Q: A proline sits partway along a strand of the target, a TonB C-terminal domain-containing protein from Bacteroidota, although proline has no backbone NH to offer for strand pairing. How does this 76-residue minibinder fit around it?

The target is: MKKYIIIGLLCAFSNLIQGQEKNEVAFAVIEQVPIYKGCKKNLSNKEQRACMSSKVTKHVVKHFNIKVAKGLGFPNGKVRIDLIFKINTKGDVVGIRARGPHKKLEEEARRVINLLPKFIPGYQKGKPVTVPYALPLIFNIDNSKYNKKK

The starting binder is: NESLLDLIKMMLSQFLKDGIQIYLHPPLGAMDEEEKEFYEETIKFVLENDFKSEEDIEEKAKKLYEKIEKKKEENQ

A: The binder lays a short strand alongside that proline, P136. Backbone hydrogen bonds join binder G19, Q21, Y23 and H25 to target N140, I138, P136 and A134, respectively, while binder I20, I22 and L24 rest against a largely hydrophobic surface. Every structure here, and every gain, loss or lack of effect, is a computed estimate and not a measurement.

Q: Taking that binder as the working design, what do I20F and V46W do?

A: The candidate is predicted to bind more weakly. Binder I20 lies against target V61 and F139, and V46 against target I138. Aromatic rings may crowd these spots, but the candidate has no reliable placement to confirm that.

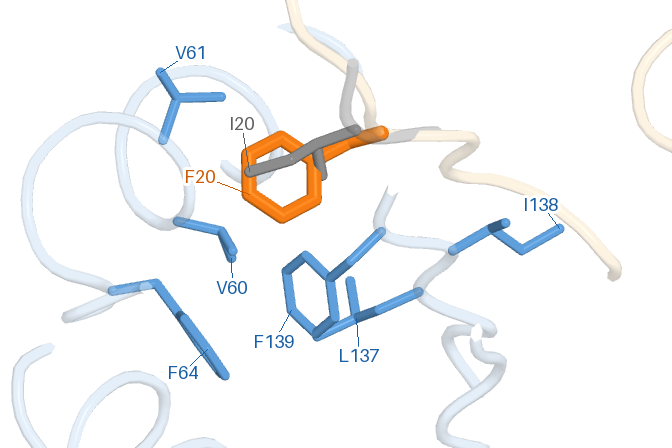
I20F near target V61, F64 and F139, with the old side chain gray, the new one orange and target residues blue. Dashes in these pictures mark polar contacts in a single prediction; a bond that most other predictions lack is treated as absent in the text.

Q: What about I22L with P26E?

A: That pair is inferior by the score. Binder I22 sits among target T57, V60, L135 and L137, and P26 meets target F27 and R49. The new arrangement is uncertain. Losing either a strand-favoring branched residue or a loop-stiffening proline could be the cost.

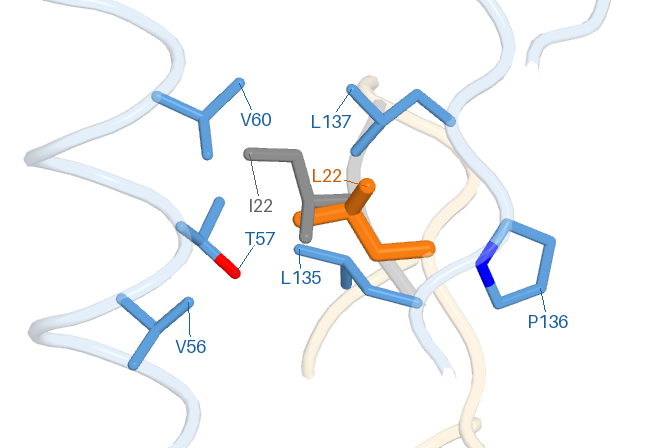
I22L among target T57, V60, L135 and L137.

Q: How do P26W and A30L fare in the binder's loop?

A: They are predicted to be harmless but bring no gain, so neither is kept. Binder P26 touches target F27 and R49, while A30 only grazes target F27 and A28. Where the larger replacements settle is unclear, so contacts cannot explain the tie.

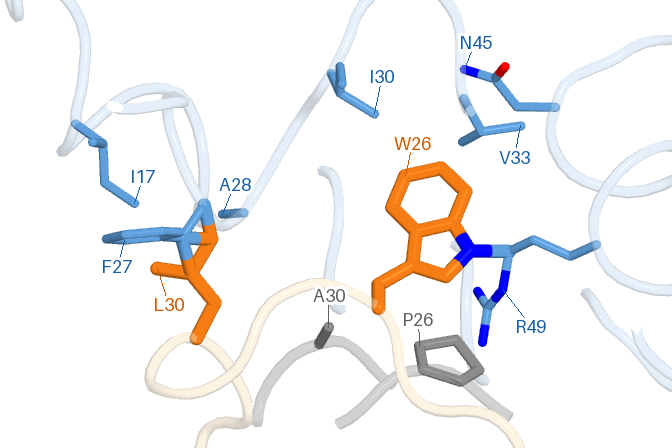
P26W and A30L with target F27, A28, I30 and R49.

Q: And Y23A with H25F?

A: The candidate is about level by the score, and the working design stays. Binder Y23 covers target P136 and I138, which alanine hardly reaches. F25 keeps the histidine's contact with target P136, but the backbone hydrogen bonds from binder positions 19, 23 and 25 disappear. The contacts do not explain why this costs so little.

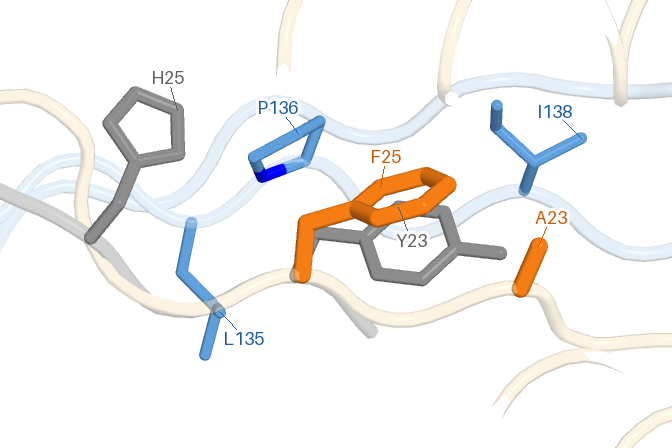
H25F and Y23A near target L135, P136 and I138, with the old binder laid onto the new pose.

Q: What comes of F15I and L24F?

A: Together they are predicted to be harmful. Binder F15 leans on target K78 and N140, and L24 occupies a pocket formed by target M52, S53, F85, Y133 and L135. A rigid ring may suit that pocket less well, though no dependable structure emerges and F15I could share the blame.

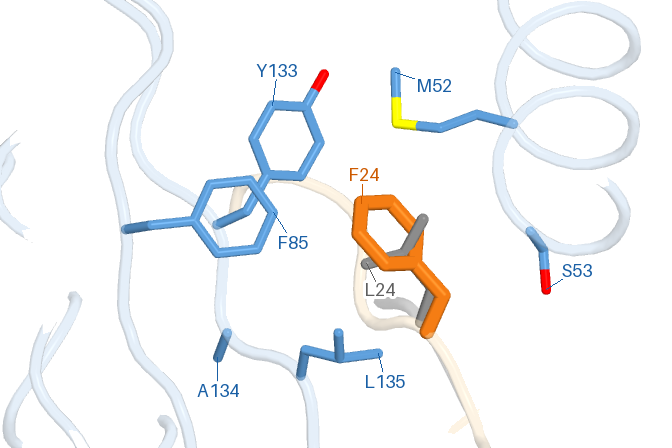
L24F among target M52, S53, F85, Y133 and L135.

Q: Suppose the changes are G19F and Y39D?

A: This candidate is inferior by the score. Binder G19 makes a backbone hydrogen bond to target N140, while Y39, in the second helix, has no lasting target contact. With the new geometry unresolved, one can only infer that the loop needs glycine's flexibility or that aspartate unsettles the binder's fold.

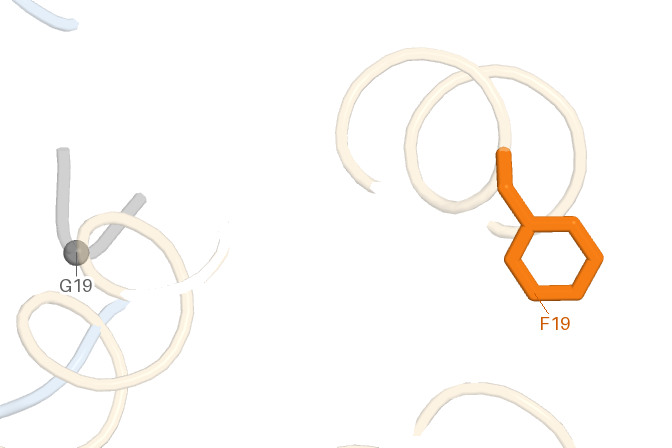
G19F with the candidate laid onto the earlier design's pose and no target residue close enough to draw.

Q: What is the effect of Q14M with L24K?

A: The binder is predicted to bind more weakly. Its Q14 only brushes target T57, whereas L24 fills the hydrophobic pocket. Burying a lysine charge there is a plausible penalty, although the candidate cannot be placed with confidence.

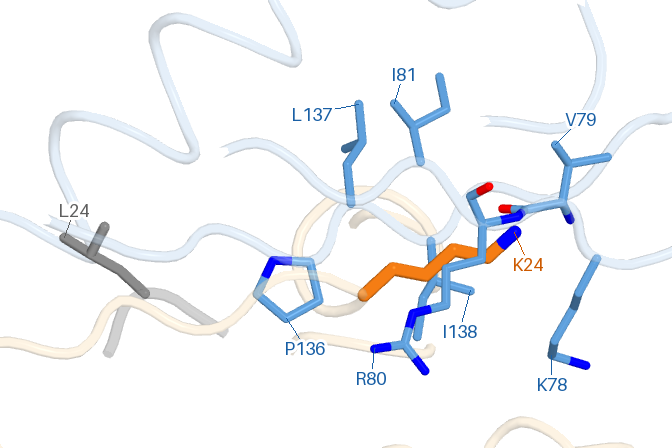
L24K with target K78, R80, P136 and I138, the candidate laid onto the earlier design's pose.

Q: How about I43L and V46L in the binder's second helix?

A: They are predicted to be harmless, and are not carried forward. Position 43 still touches target P136 and position 46 still touches target I138, while binder I20 adds a contact with target F64. Similar aliphatic side chains appear to do the same job here.

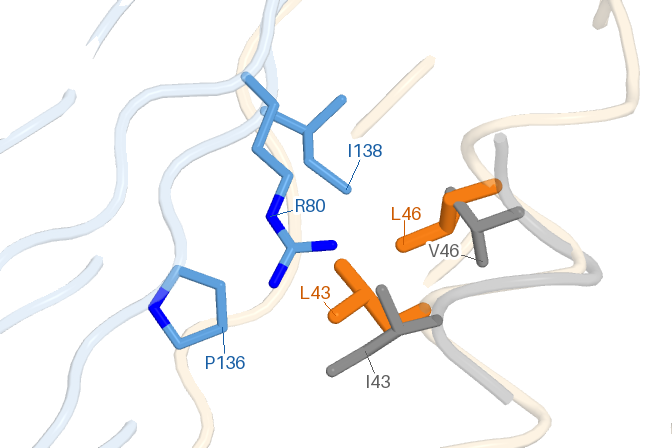
I43L and V46L beside target R80, P136 and I138.

Q: Where do F15Y and P27A leave things?

A: The pair is predicted to be harmful. One change adds a hydroxyl to the ring beside target K78 and N140, and the other removes a rigid loop residue that rests on target P132. The modelled complex is too uncertain to say which matters.

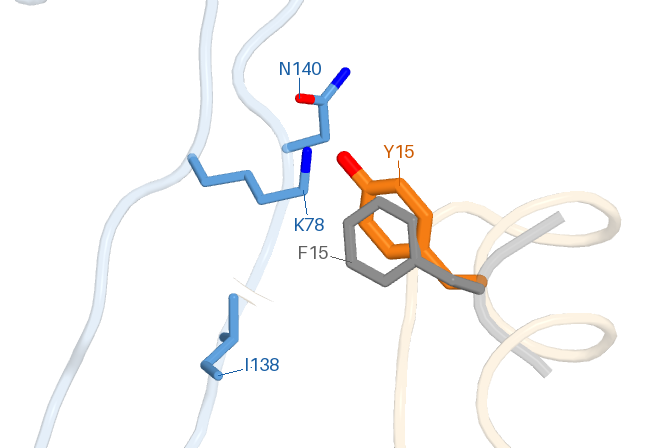
F15Y near target K78, I138 and N140, with the candidate laid onto the earlier design's pose.

Q: And Q14M paired with I20G?

A: By the score, it is inferior. Glycine removes the binder side chain that covers target V61 and F139, and it tends to weaken strands. That seems a likelier cause than altering the peripheral Q14, but there is no trustworthy new pose to check.

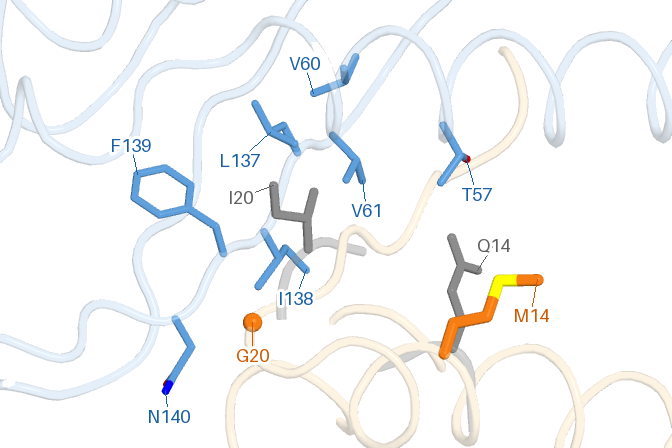
I20G and Q14M near target T57, V61 and F139, with the candidate laid onto the earlier design's pose.

Q: What happens with I22T and L47M?

A: The candidate is predicted to bind more tightly and becomes the working design. Binder T22 keeps isoleucine's branched shape and its contacts with target V60, L135 and L137, and adds a hydrogen bond to target T57. M47 retains leucine's contacts with target R80 and I138 and also reaches K78. Binder I20 picks up target F64 and I66 as well. Either change could account for the gain.

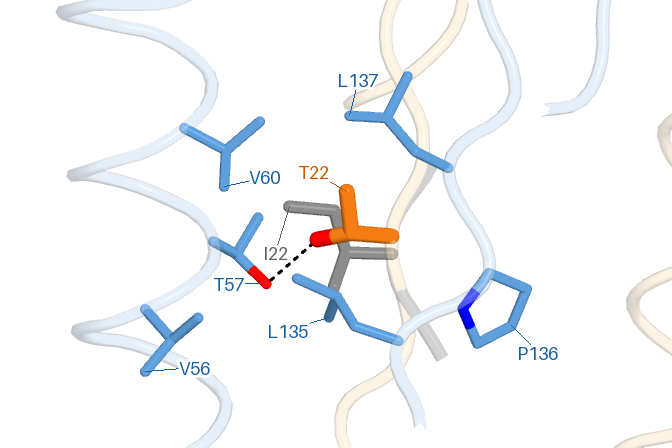
I22T among target T57, V60, L135 and L137.

Q: What do M10Y and H25M do to that design?

A: They are predicted to be helpful, and both are kept. Binder position 10 makes no steady target contact before or after. M25, like the histidine, bonds to the backbone of target A134 and lies over A134 and P136. Nearby, binder P27 shifts from target P132 to V131 and Y133, while binder E35 loses its salt bridge to target R49. These mixed shifts offer no clear explanation.

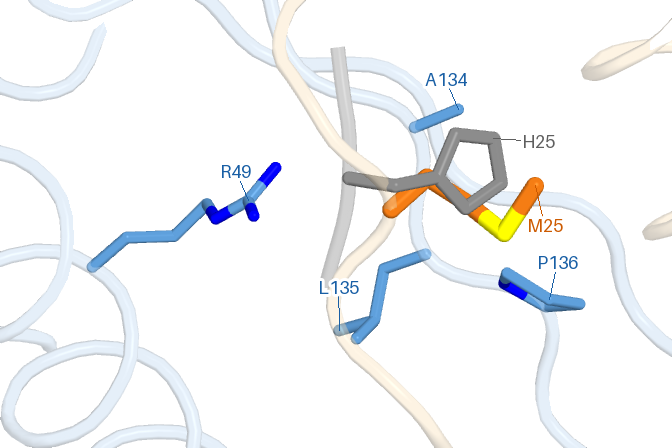
H25M beside target R49, A134 and P136.

Q: What if M25H restores the histidine, alongside M47E?

A: That candidate is predicted to bind far more weakly, and its position on the target is uncertain. Histidine 25 is compatible with the earlier interfaces, which casts suspicion on the glutamate. Binder M47 spans target K78, R80 and I138, perhaps using the hydrocarbon stems of the basic residues, where a charge would substitute poorly. The reversal may also contribute.

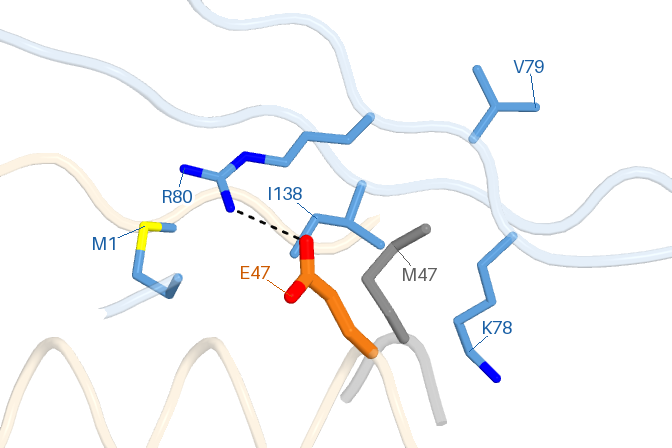
M47E near target K78, R80 and I138.

Q: How does Y23K with L24Y compare?

A: It is far inferior by the score. In the working design, Y23 only skims the target, while L24 remains seated in its pocket. Tyrosine's bulk and hydroxyl may fit badly there, but no reliable structure shows this, and the lysine's role is unresolved.

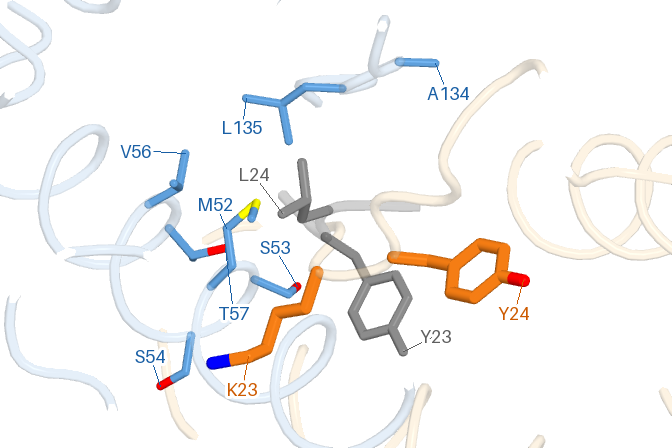
L24Y and Y23K with target M52, S53, V56 and L135.

Q: And Q21F with A30Q?

A: This candidate is predicted to bind far more tightly and takes over as the working design. Binder F21 preserves the backbone hydrogen bond to target I138 and now lays a ring against that residue. Q30 extends where alanine scarcely reaches, contacting target F27 and I30 and hydrogen bonding to the backbone of A28. Both additions plausibly help, despite the loss of binder F15's contact with target F139 and binder E40's salt bridge to target R80.

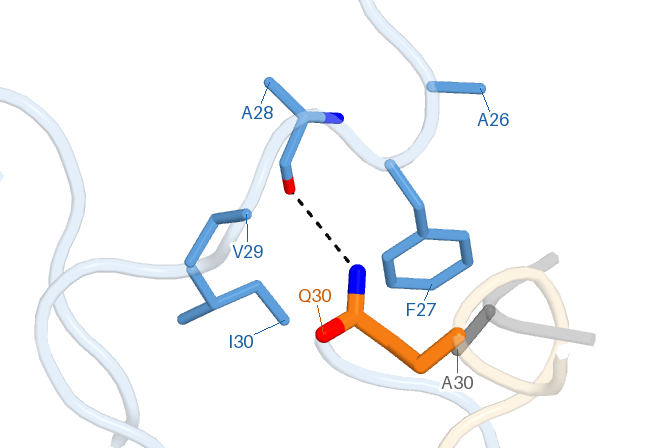
A30Q beside target F27, A28, V29 and I30.

Q: What follows from D18F and M47D?

A: They are predicted to be very harmful. Binder position 18 touches target V61 either way. D47, however, gives up methionine's hold on target R80 and I138 and hardly reaches K78, and binder I43 loses target R80 too. This suggests that reach and nonpolar surface matter more here than a complementary charge.

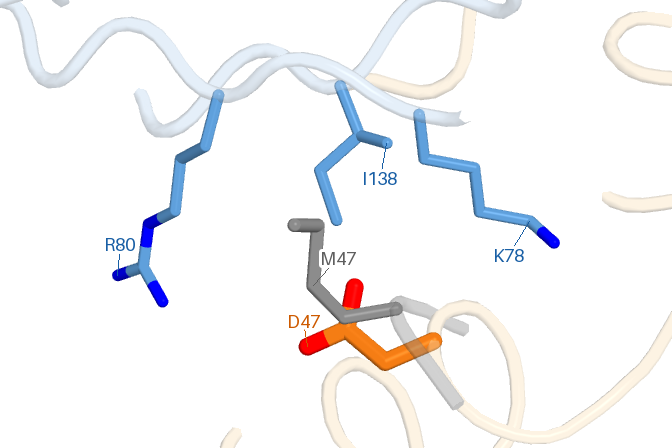
M47D near target K78, R80 and I138.

Q: What about I20V with M47Y?

A: The result is predicted to bind more weakly. Binder I20 contacts target V61, F64, I66 and L137, but the shorter valine keeps only L137. Y47 preserves methionine's partners, so the lost packing at position 20 is the more visible explanation, though it is not isolated.

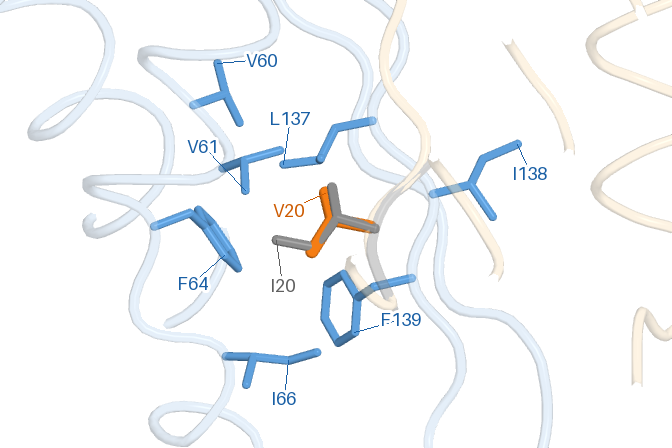
I20V among target V61, F64, I66 and L137.

Q: How does L24F do in combination with M47I?

A: The combination is far inferior by the score. Binder F24 touches the same pocket residues as leucine, but its backbone hydrogen bond to target S53 is gone, as is the one between binder M25 and target A134. The ring may be displacing the loop. Meanwhile I47 keeps target I138 but loses K78 and R80, so both changes are suspect.

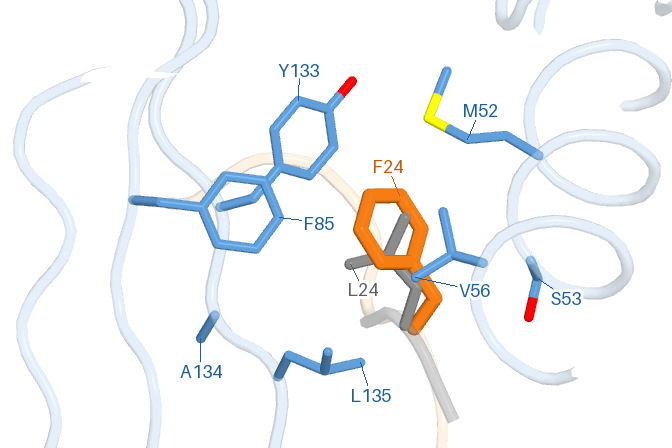
L24F among target M52, S53, V56, F85 and Y133.

Q: And F21M with E35L?

A: The candidate is predicted to bind far more weakly. Binder M21 keeps the backbone bond and packing with target I138, but neighboring I20 loses target F64 and I66. Binder E35, which in the working design again forms a salt bridge with target R49, becomes a leucine with no stable partner. Losing the ring, the charge or both could explain the drop.

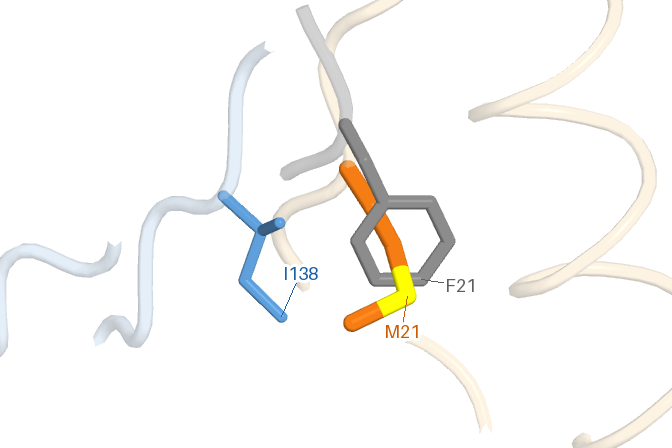
F21M beside target I138.

Q: Which design comes out best overall?

A: The one carrying M10Y, Q21F, I22T, H25M, A30Q and L47M. It is far superior to the start by the score, and its interface is predicted with confidence. In that model, binder T22 hydrogen bonds to the backbone of target P136 while still touching T57.

Its sequence is: NESLLDLIKYMLSQFLKDGIFTYLMPPLGQMDEEEKEFYEETIKFVMENDFKSEEDIEEKAKKLYEKIEKKKEENQ

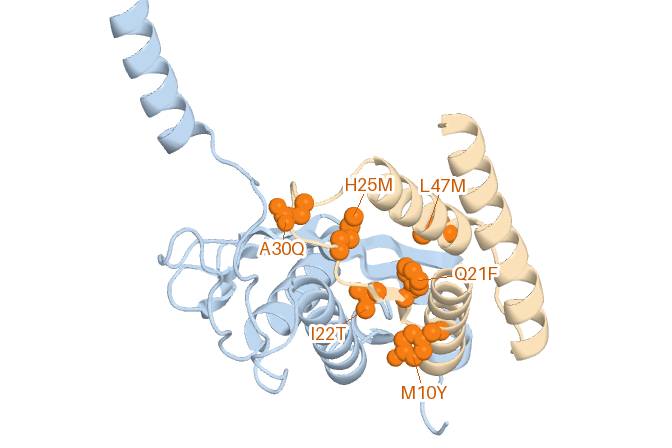
The whole final complex, with the target pale blue, the binder pale orange and side chains that differ from the start as orange spheres.

Q: So what does this target want from a binder?

A: The predictions favor backbone pairing along target P132 to I138, supported by closely fitted hydrophobic side chains. On the binder, that means isoleucine at 20 reaching target V61, F64 and I66, phenylalanine at 21 against target I138, leucine at 24 in the pocket by target F85, and methionine at 47 across target K78, R80 and I138. Methionine at 25 covers target A134 and P136, and positions 43 and 46 tolerate leucine. Polar residues are favored where they have a partner: threonine at 22 near target T57 and P136, glutamine at 30 by target A28, and glutamate at 35 facing target R49.

The predictions disfavor candidates with aromatic or charged residues at 24, smaller or bulkier ones at 20, and acidic residues or isoleucine at 47. Because the changes come in pairs, each preference at a single position remains an inference.